# Nanobody variants against a Bacteroidota cyclic nucleotide-binding domain-containing protein

The target is a cyclic nucleotide-binding domain-containing protein from Bacteroidota.

Target sequence: MHPLLTHITEQINITETEFAQSLEYFEQVHFKKKALVIRADELVDRQFFVLKGCLRSYLLDDQEREHTVQFAIENWWVSDFTAYFTGAKSILYVECLENCVLLSIHKSTLERLYKEVPTLEKFFRRKLENAFVSFQKRIISNLYKTAEERYQEFITNYPNIEQRVRNYQIASYLGITPESLSRIRKMSMNG

Starting nanobody, numbered sequentially along the chain: QVQLQESGGGLVQPGGSLRLSCAASGFTISHDIMSWVRQAPGEGREWVSSIIPNDDRTYYADSVKGRFTIARDNVKNTLYLLMDSLKSDDTAVYYCAKLGSGQGQSYQLEYWGQGTQVTVSS

A model of the two together, with the target as the first chain:
């Protein structure tokens, strides 16, 4: 069974024939470690499904400091969705942290796919609903949870991340210093 | 329907070994990130190990690195955790977990087995 089919069938019923038709609309693409899948100030008209690899979304502020927004690992969808949905230029860089294999689909191609396989619109709607829930939980967590609690949520949400990304990137994602992250890790190990 | 069933837990002396098994049905384990997670009494969940899709790369928490080995048998659709050099700190309920793909931007361990108890005591 194709990994994307497994992923889709968790949410909707789709026949193997419908899936085979859908897969023809995707392009499999390869990126080397450090390659940028999305660049700031460019238009974004594609989204990606991760077959293999690990990616980071980040922005640069006025002082060129990195602010890590999100990580993506296998079976995740990744893009700058604000740019993708609004037509604005991206504010994000999406970088491969290791060699990646992705499935790419153009925005307009996806609209045609909905006409051919209508049940996929339900799949993507549910993905958006789940993304909204997840985003709201992260906002709420940032409002009242300690850095240690947010770190524990992070390793639960990204179960192999500590060996796939740099320490400063995790600290950036949590909004803390690398020194604070190291201290939190030590305290968790002593628990 | 996704189902996970752990087995192989038990009582063992410090320094001993156990092999945990997780029988999976309703999906193909080689297509998902599969994980072992443990929970000691009165504590939160602790990630132990993962194996990634189609690649057999494995990842371990620092607390178990060098002592535990995650593996899968794609023919039997079964996940394993080989635990060596067990310590009292390893006492916990061990869960086999699959990541839920419908959780949006949040990559959550959504499907869980019932767990299997591992107790390490002298």
């Amino acid at each position: 069974m194709h990994p994307l089919l497994t992923h889709i069938t968790e949410q909707i019923n789709i026949t193997e024939t419908e899936f085979a038709q859908s897969l023809e609309y995707f392009e499999q693409v390869h990126f080397k470690k450090k390659a940028l899948v999305i660049r700031a100030d460019e238009l974004v008209d594609r989204q990606f499904f991760v077959l293999k690899g690990c990616l980071r979304s980040y922005l640069l502020d006025d002082q060129e400091r990195e602010h890590t927004v999100q990580f993506a690992i296998e079976n995740w969808w990744v893009s700058d969705f604000t740019a993708y949905f609004t037509g604005a230029k991206s504010i994000l860089y999406v970088e491969c942290l290791e060699n990646c294999v992705l499935l790419s689909i153009h925005k307009s191609t996806l609209e045609r796919l909905y006409k051919e396989v209508p049940t996929l619109e339900k799949f993507f709607r549910r993905k958006l609903e789940n993304a909204f829930v997840s985003f709201q939980k992260r906002i709420i967590s940032n409002l009242y949870k300690t850095a240690e609690e947010r770190y524990q949520e992070f390793i639960t949400n990204y179960p192999n991340i500590e060996q796939r990304v740099r320490n400063y990137q995790i600290a950036s994602y949590l909004g803390i210093t690398p020194e604070s992250l190291s201290r939190i890790r030590k305290m968790s190990m002593n628990g | 329907q996704v189902q996970l069933q752990e087995s192989g837990g038990g009582l063992v002396q410090p320094g001993g070994s156990l092999r945990l098994s997780c029988a999976a049905s309703g999906f193909t384990i080689s297509h998902d990130i599969m994980s072992w997670v443990r929970q000691a009494p009165g504590e939160g969940r602790e990630w132990v190990s993962s194996i990634i899709p189609n690649d057999d790369r494995t990842y371990y928490a620092d607390s178990v690195k060098g002592r535990f080995t995650i593996a899968r048998d794609n023919v039997k659709n079964t996940l394993y955790l080989l635990m060596d050099s067990l310590k009292s700190d390893d006492t916990a309920v061990y869960y086999c977990a699959k990541l839920g793909s419908g959780q949006g931007q949040s990559y959550q361990l959504e499907y869980w087995g019932q767990g299997t108890q591992v107790t390490v005591s002298s």

All structures and outcomes here are computed predictions, and none rests on a binding measurement.

## S50P and S101G

With S50P in CDR2 and S101G in CDR3, the binder is predicted to underperform the incumbent, here the starting design. Binder S50 only grazes target P159 and N160, whereas S101 hydrogen-bonds to target H7, E10 and, through its backbone, K127. The mutant cannot be placed reliably on the target. Losing the hydroxyl at 101 or straining the backbone with proline could each be responsible.

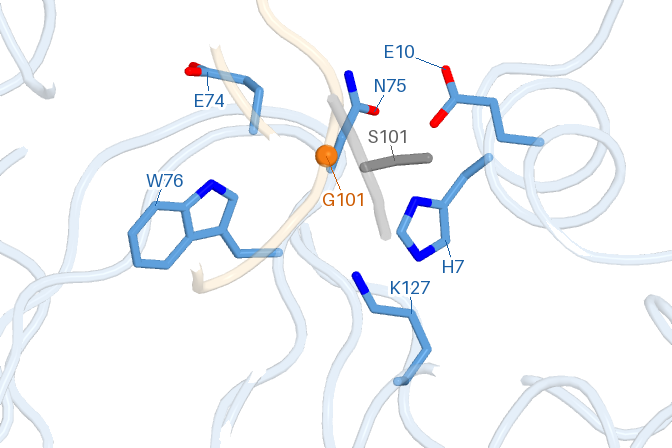
S101G near target H7, E10 and K127, with the old side chain in gray, the new in orange and target residues in blue. Only one of the repeated predictions is pictured each time, with dashes for its possible hydrogen bonds; the text counts only contacts that most of the models share.

## G104T

G104T in CDR3 leaves the binder neither more nor less potent in predicted binding, and it is not carried forward. The glycine has no stable target contact. Threonine rests against target W77, and binder Q103 gains contact with target N130, but these additions bring no evident benefit.

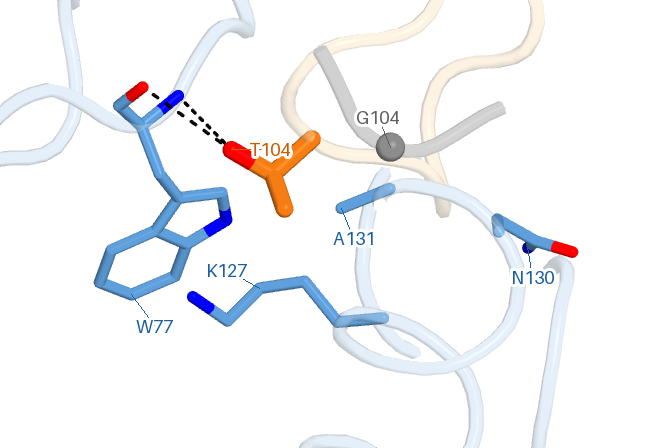
G104T beside target W77, K127, N130 and A131.

## S50R and G102N

Evaluated together, S50R in CDR2 and G102N in CDR3 give far weaker predicted binding than the incumbent. Both original residues touch the target lightly, S50 at target P159 and N160, and G102 at target K127. No dependable binding mode emerges, possibly because one or both sites lack room for the larger side chain.

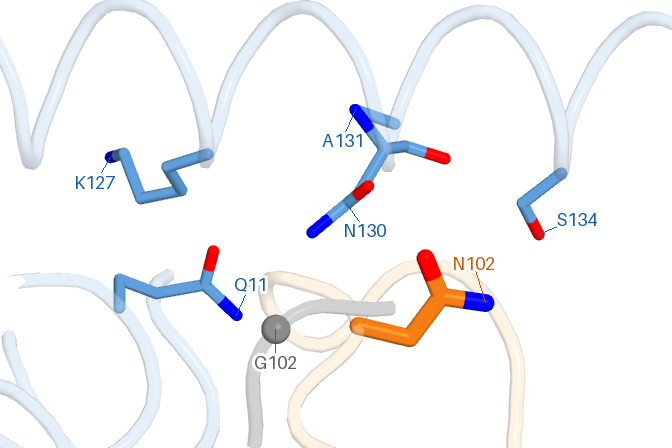
G102N near target Q11, K127 and N130.

## Y111N

With Y111N installed in CDR3, the mutant is expected to prove an equivalent binder, and the incumbent stays. Neither side chain engages the target consistently, which probably explains the tolerance. Elsewhere, binder E110 approaches the like-charged target E10, and binder I33 loses contact with target E74.

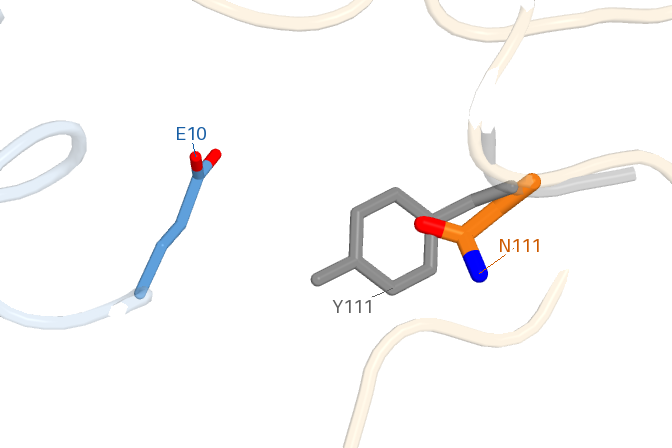
Y111N shown with target E10.

## Y59Q, Q105F and S106F

Assessed as a set, Y59Q in CDR2 with Q105F and S106F in CDR3 underperforms the incumbent in predicted binding. Binder Y59 lies against target N160, Q163 and R164, while Q105 and S106 skim the surface around target W76 and S134. The mutant's placement is uncertain, so the lost tyrosine ring and the added CDR3 bulk both remain possible causes.

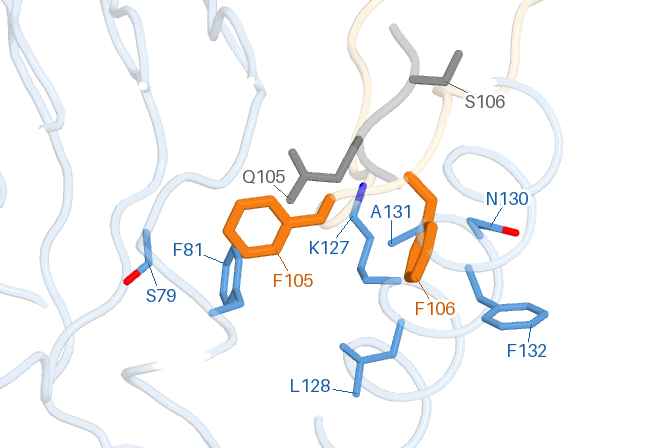
Q105F and S106F laid onto the incumbent's pose, near target F81, K127, A131 and F132.

## R57Y, G100D and S101K

With R57Y in CDR2 and G100D and S101K in CDR3, the modelled binder appears to fall far below the incumbent. The substitutions remove the arginine that pairs with target E98 and the serine that hydrogen-bonds to target H7 and E10. They also put a charge at binder position 100, which has no steady partner. No convincing complex forms, and any of the three may contribute.

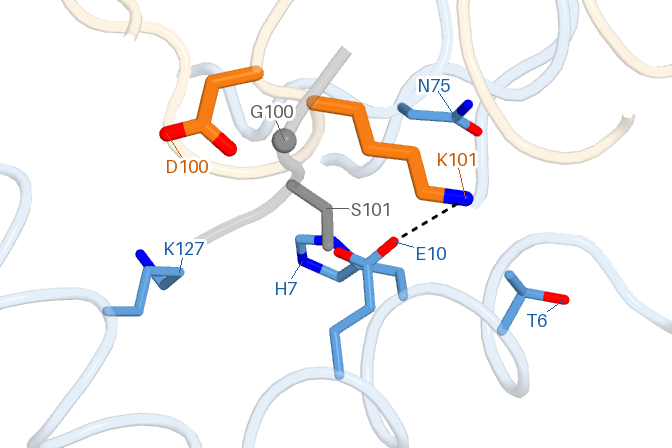
S101K and G100D near target T6, H7, E10 and K127.

## I33E and G104R

I33E in CDR1 and G104R in CDR3 render the binder far more potent in predicted binding, and this mutant becomes the incumbent. Binder I33 packs against target I73 and E74, whereas glutamate hydrogen-bonds to target N160, despite lying near the negative E74. Binder R104 adds a backbone hydrogen bond to target S134 where glycine has no stable contact.

Binder N54 also meets target P3, and Y107 bonds to the backbone of target F71, while S101 loses its bond to target H7. The new polar contacts plausibly outweigh the repulsion, but neither substitution can be credited alone.

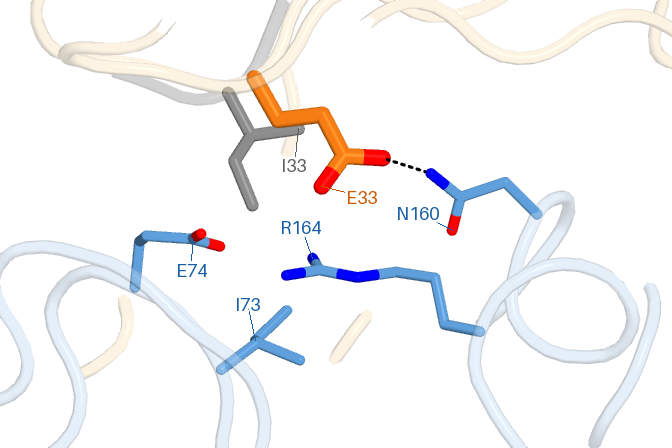
I33E among target I73, E74, N160 and R164.

## R104Q

Evaluated alone, R104Q in CDR3 is predicted to bind more weakly than the incumbent. Glutamine trades the backbone bond to target S134 for packing against target F81. Binder Q105 leaves target W76 and Y107 loses its bond to target F71, although S101 regains its bond to target H7. The side chain at 104 may therefore act by influencing how the loop sits.

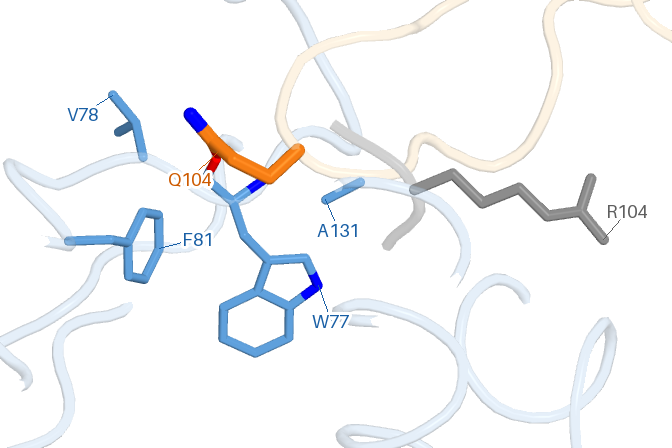
R104Q near target W77, F81 and A131, with the old binder laid onto the new pose.

## I52W and N54V

With I52W and N54V installed in CDR2, the mutant is expected to prove a far inferior binder. Binder I52 contacts target E74, and N54 touches target P3 and hydrogen-bonds to the backbone of target L51. The mutant finds no reliable pose. Valine cannot make that side-chain bond, and tryptophan may be too bulky for its site.

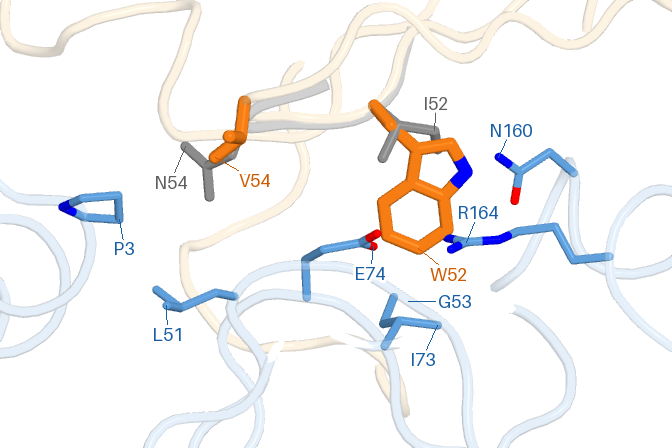
I52W and N54V laid onto the incumbent's pose, near target P3, L51, E74 and R164.

## R104N

Assessed singly, R104N in CDR3 falls far short of the incumbent in computed binding. Binder R104 bonds through its backbone to target S134, but the mutant's position is too uncertain to assign contacts. Asparagine has the same backbone groups, so that bond alone does not explain the size of the loss.

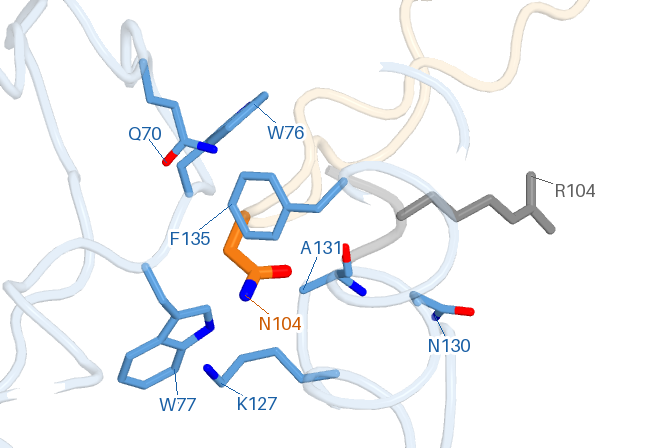
R104N laid onto the incumbent's pose, near target Q70, W76, W77 and A131.

## D55P, Y59W and Y107G

With D55P and Y59W in CDR2 and Y107G in CDR3, the binder is predicted to underperform the incumbent by a wide margin. Binder D55 forms a salt bridge with target K52, and Y59 covers target N160, Q163 and R164. Binder Y107 contacts target W76, N157, Y158 and the F71 backbone. Altering all three sites leaves no credible complex, and their effects cannot be separated.

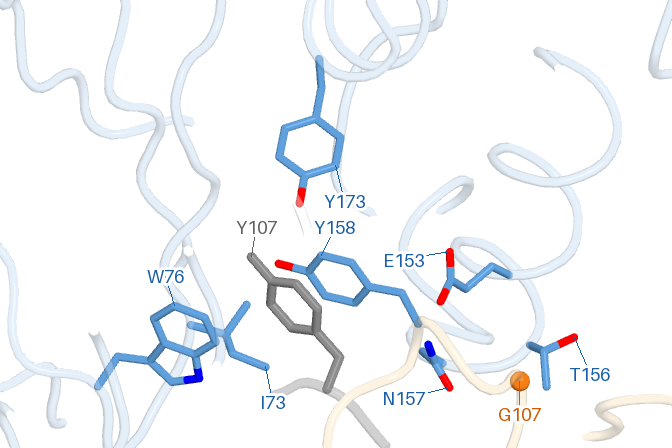
Y107G laid onto the incumbent's pose, near target I73, W76, N157 and Y158.

## D32S, I52L and R104G

D32S in CDR1, I52L in CDR2 and R104G in CDR3 render the binder more potent in predicted binding. All three join E33 in the new incumbent, returning position 104 to glycine. Serine at 32 removes a negative charge beside target E10, and leucine at 52 packs against target R164 instead of E74.

Glycine gives up the backbone bond to target S134, but binder S106 now bonds to that residue and Q103 meets target A131. Meanwhile, binder Q105 leaves target W76 and D55 nears the like-charged target E74. Relief of repulsion at target E10 may help, although no mutant isolates it.

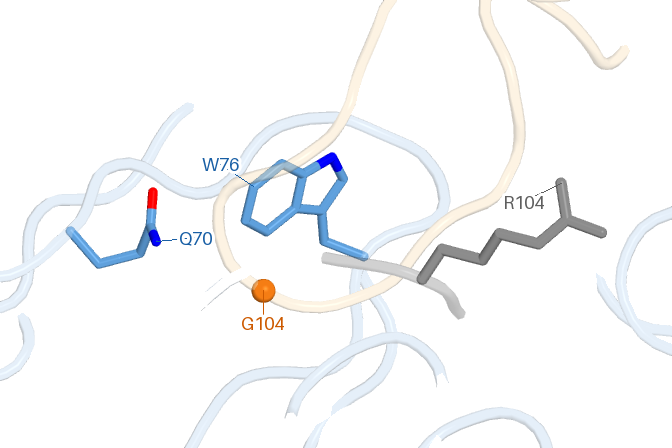
R104G near target Q70 and W76, with the old binder laid onto the new pose.

## Y107A

Evaluated alone, Y107A in CDR3 is predicted to bind more strongly than the incumbent and is carried forward. Tyrosine contacts target I73 and W76, while alanine keeps only W76. Binder Q105 gains a backbone bond to target S134 and packing against target K137. Binder S101 switches its hydrogen bond from target E10 to Q11, and binder Q103 leaves target K127 and A131. The smaller residue seems to let CDR3 settle more favorably along the target helix bearing S134.

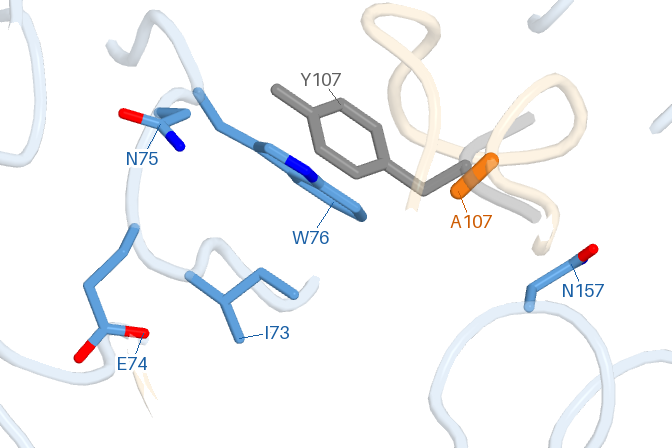
Y107A beside target I73, W76 and N157.

## Q105G

With Q105G installed in CDR3, the mutant is expected to prove inferior to the incumbent. Binder Q105 lies along target S134, K137 and R138, hydrogen-bonding to target N157 and, through its backbone, S134. Glycine instead makes backbone bonds to target Q70 and Y158, and binder Q103 loses its hold on target W76 and W77. New packing of binder L109 against target P159 apparently does not compensate.

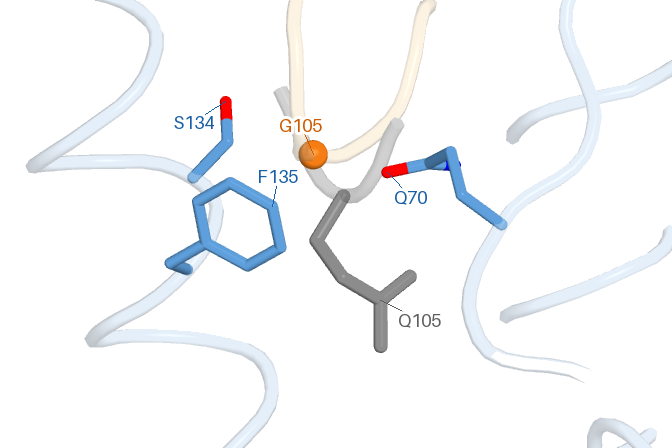
Q105G near target Q70, S134 and F135, with the old binder laid onto the new pose.

## Y59K

Assessed singly, Y59K in CDR2 greatly underperforms the incumbent in predicted binding. Tyrosine spreads across target N160, Q163 and R164, whereas the lysine mutant has no well-defined placement. A flexible chain probably replaces the flat ring poorly, and its positive charge may repel target R164.

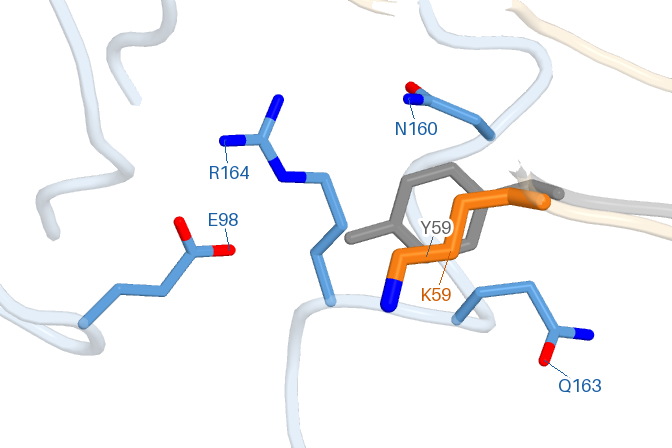
Y59K among target E98, N160, Q163 and R164.

## L52T and Q105G

With L52T in CDR2 and Q105G in CDR3, the modelled binder appears to fall far behind the incumbent. Threonine only brushes target R164, against which leucine packs, and glycine replaces the glutamine contacts with a backbone bond to target Q70. Binder N54 loses target K52, although binder D55 gains a salt bridge to it. The drop exceeds that of Q105G alone, suggesting that the shorter, polar residue at 52 adds its own cost.

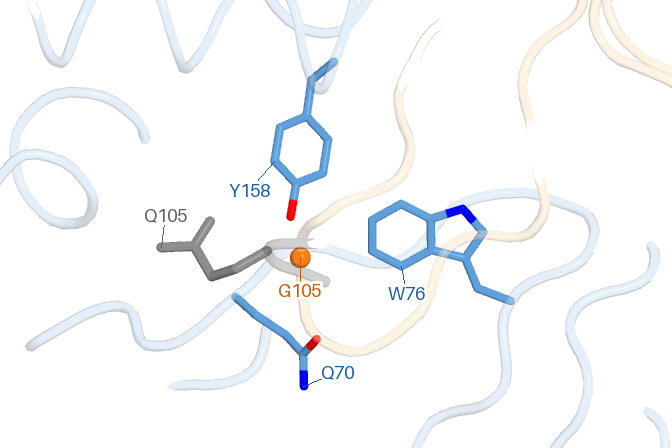
Q105G near target Q70, W76 and Y158, with the old binder laid onto the new pose.

## Y59L and G102S

Y59L in CDR2 and G102S in CDR3 render the binder less potent than the incumbent in predicted binding. Leucine retains tyrosine's partners, target N160, Q163 and R164, and serine, like glycine, merely grazes target W76. The cost may be indirect: binder R57 loses its salt bridge to target E74 and Q105 its bond to target N157, despite new contacts from binder W47 and S50.

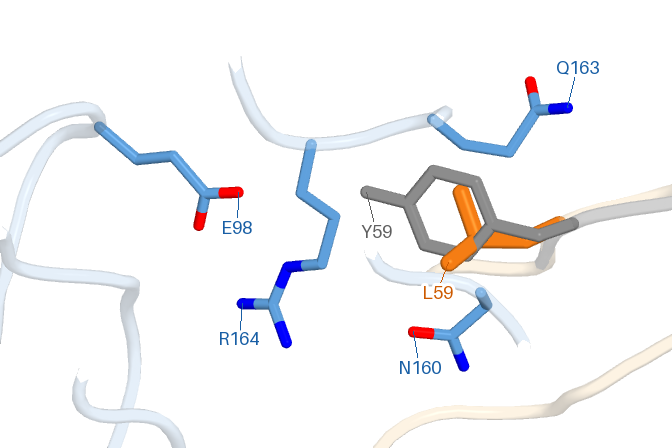
Y59L beside target E98, N160, Q163 and R164.

## E33Y, Y59R and S101T

Evaluated together, E33Y in CDR1, Y59R in CDR2 and S101T in CDR3 give far weaker predicted binding than the incumbent. Tyrosine at 33 exchanges the hydrogen bond to target N160 for packing against target I73 and P159. Binder positions 59 and 52 both lose target R164, and framework W47 loses target P159 and N160. Threonine keeps the bond to target Q11 and adds contact with target H7 and E10, so the damage more plausibly lies around target N160 and R164.

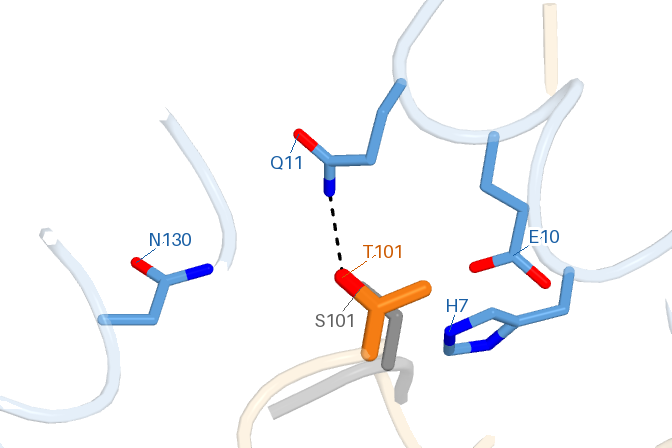
S101T near target H7, E10, Q11 and N130.

## The resulting design

The best design carries D32S, I33E, I52L and Y107A. Its interface is modelled with confidence, and it is predicted to bind far better than the start.

Final sequence: QVQLQESGGGLVQPGGSLRLSCAASGFTISHSEMSWVRQAPGEGREWVSSILPNDDRTYYADSVKGRFTIARDNVKNTLYLLMDSLKSDDTAVYYCAKLGSGQGQSAQLEYWGQGTQVTVSS

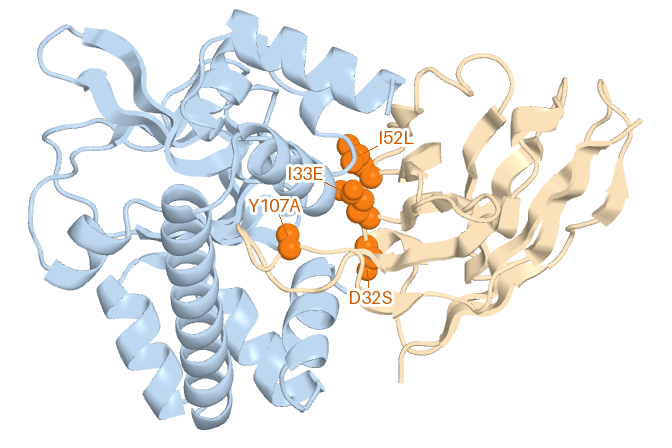
The whole final complex, with the target in pale blue, the binder in pale orange and side chains that differ from the start as orange spheres.

## What the target wants from a binder

The predictions favor close coverage of target P159, N160, Q163 and R164 by binder W47, a tyrosine at 59, a medium aliphatic residue such as leucine at 52, and a hydrogen-bonding glutamate at 33. In CDR3, they favor a small residue at 107 against target W76 and a long polar glutamine at 105 reaching target S134, K137, R138 and N157. Single substitutions support the choices at 59, 105 and 107, while the evidence at 33 and 52 comes from combinations, and W47 is never varied.

Around these positions, binder H31 holds the target's N-terminus, N54 bonds to target L51 and K52, S101 to target Q11, and Q103 to target W77 and S134. Positive charges meet the target's acids: binder R57 pairs with target E74 and E98, and binder K98 with target E10, beside which a neutral residue at binder position 32 appears suitable.

The predictions most clearly disfavor lysine at binder position 59 and glycine at 105, as well as asparagine or glutamine in place of arginine at 104. Every mutant that replaces binder Y59, S101, S50 or G102 also fares worse, although for the last three this is seen only alongside other substitutions.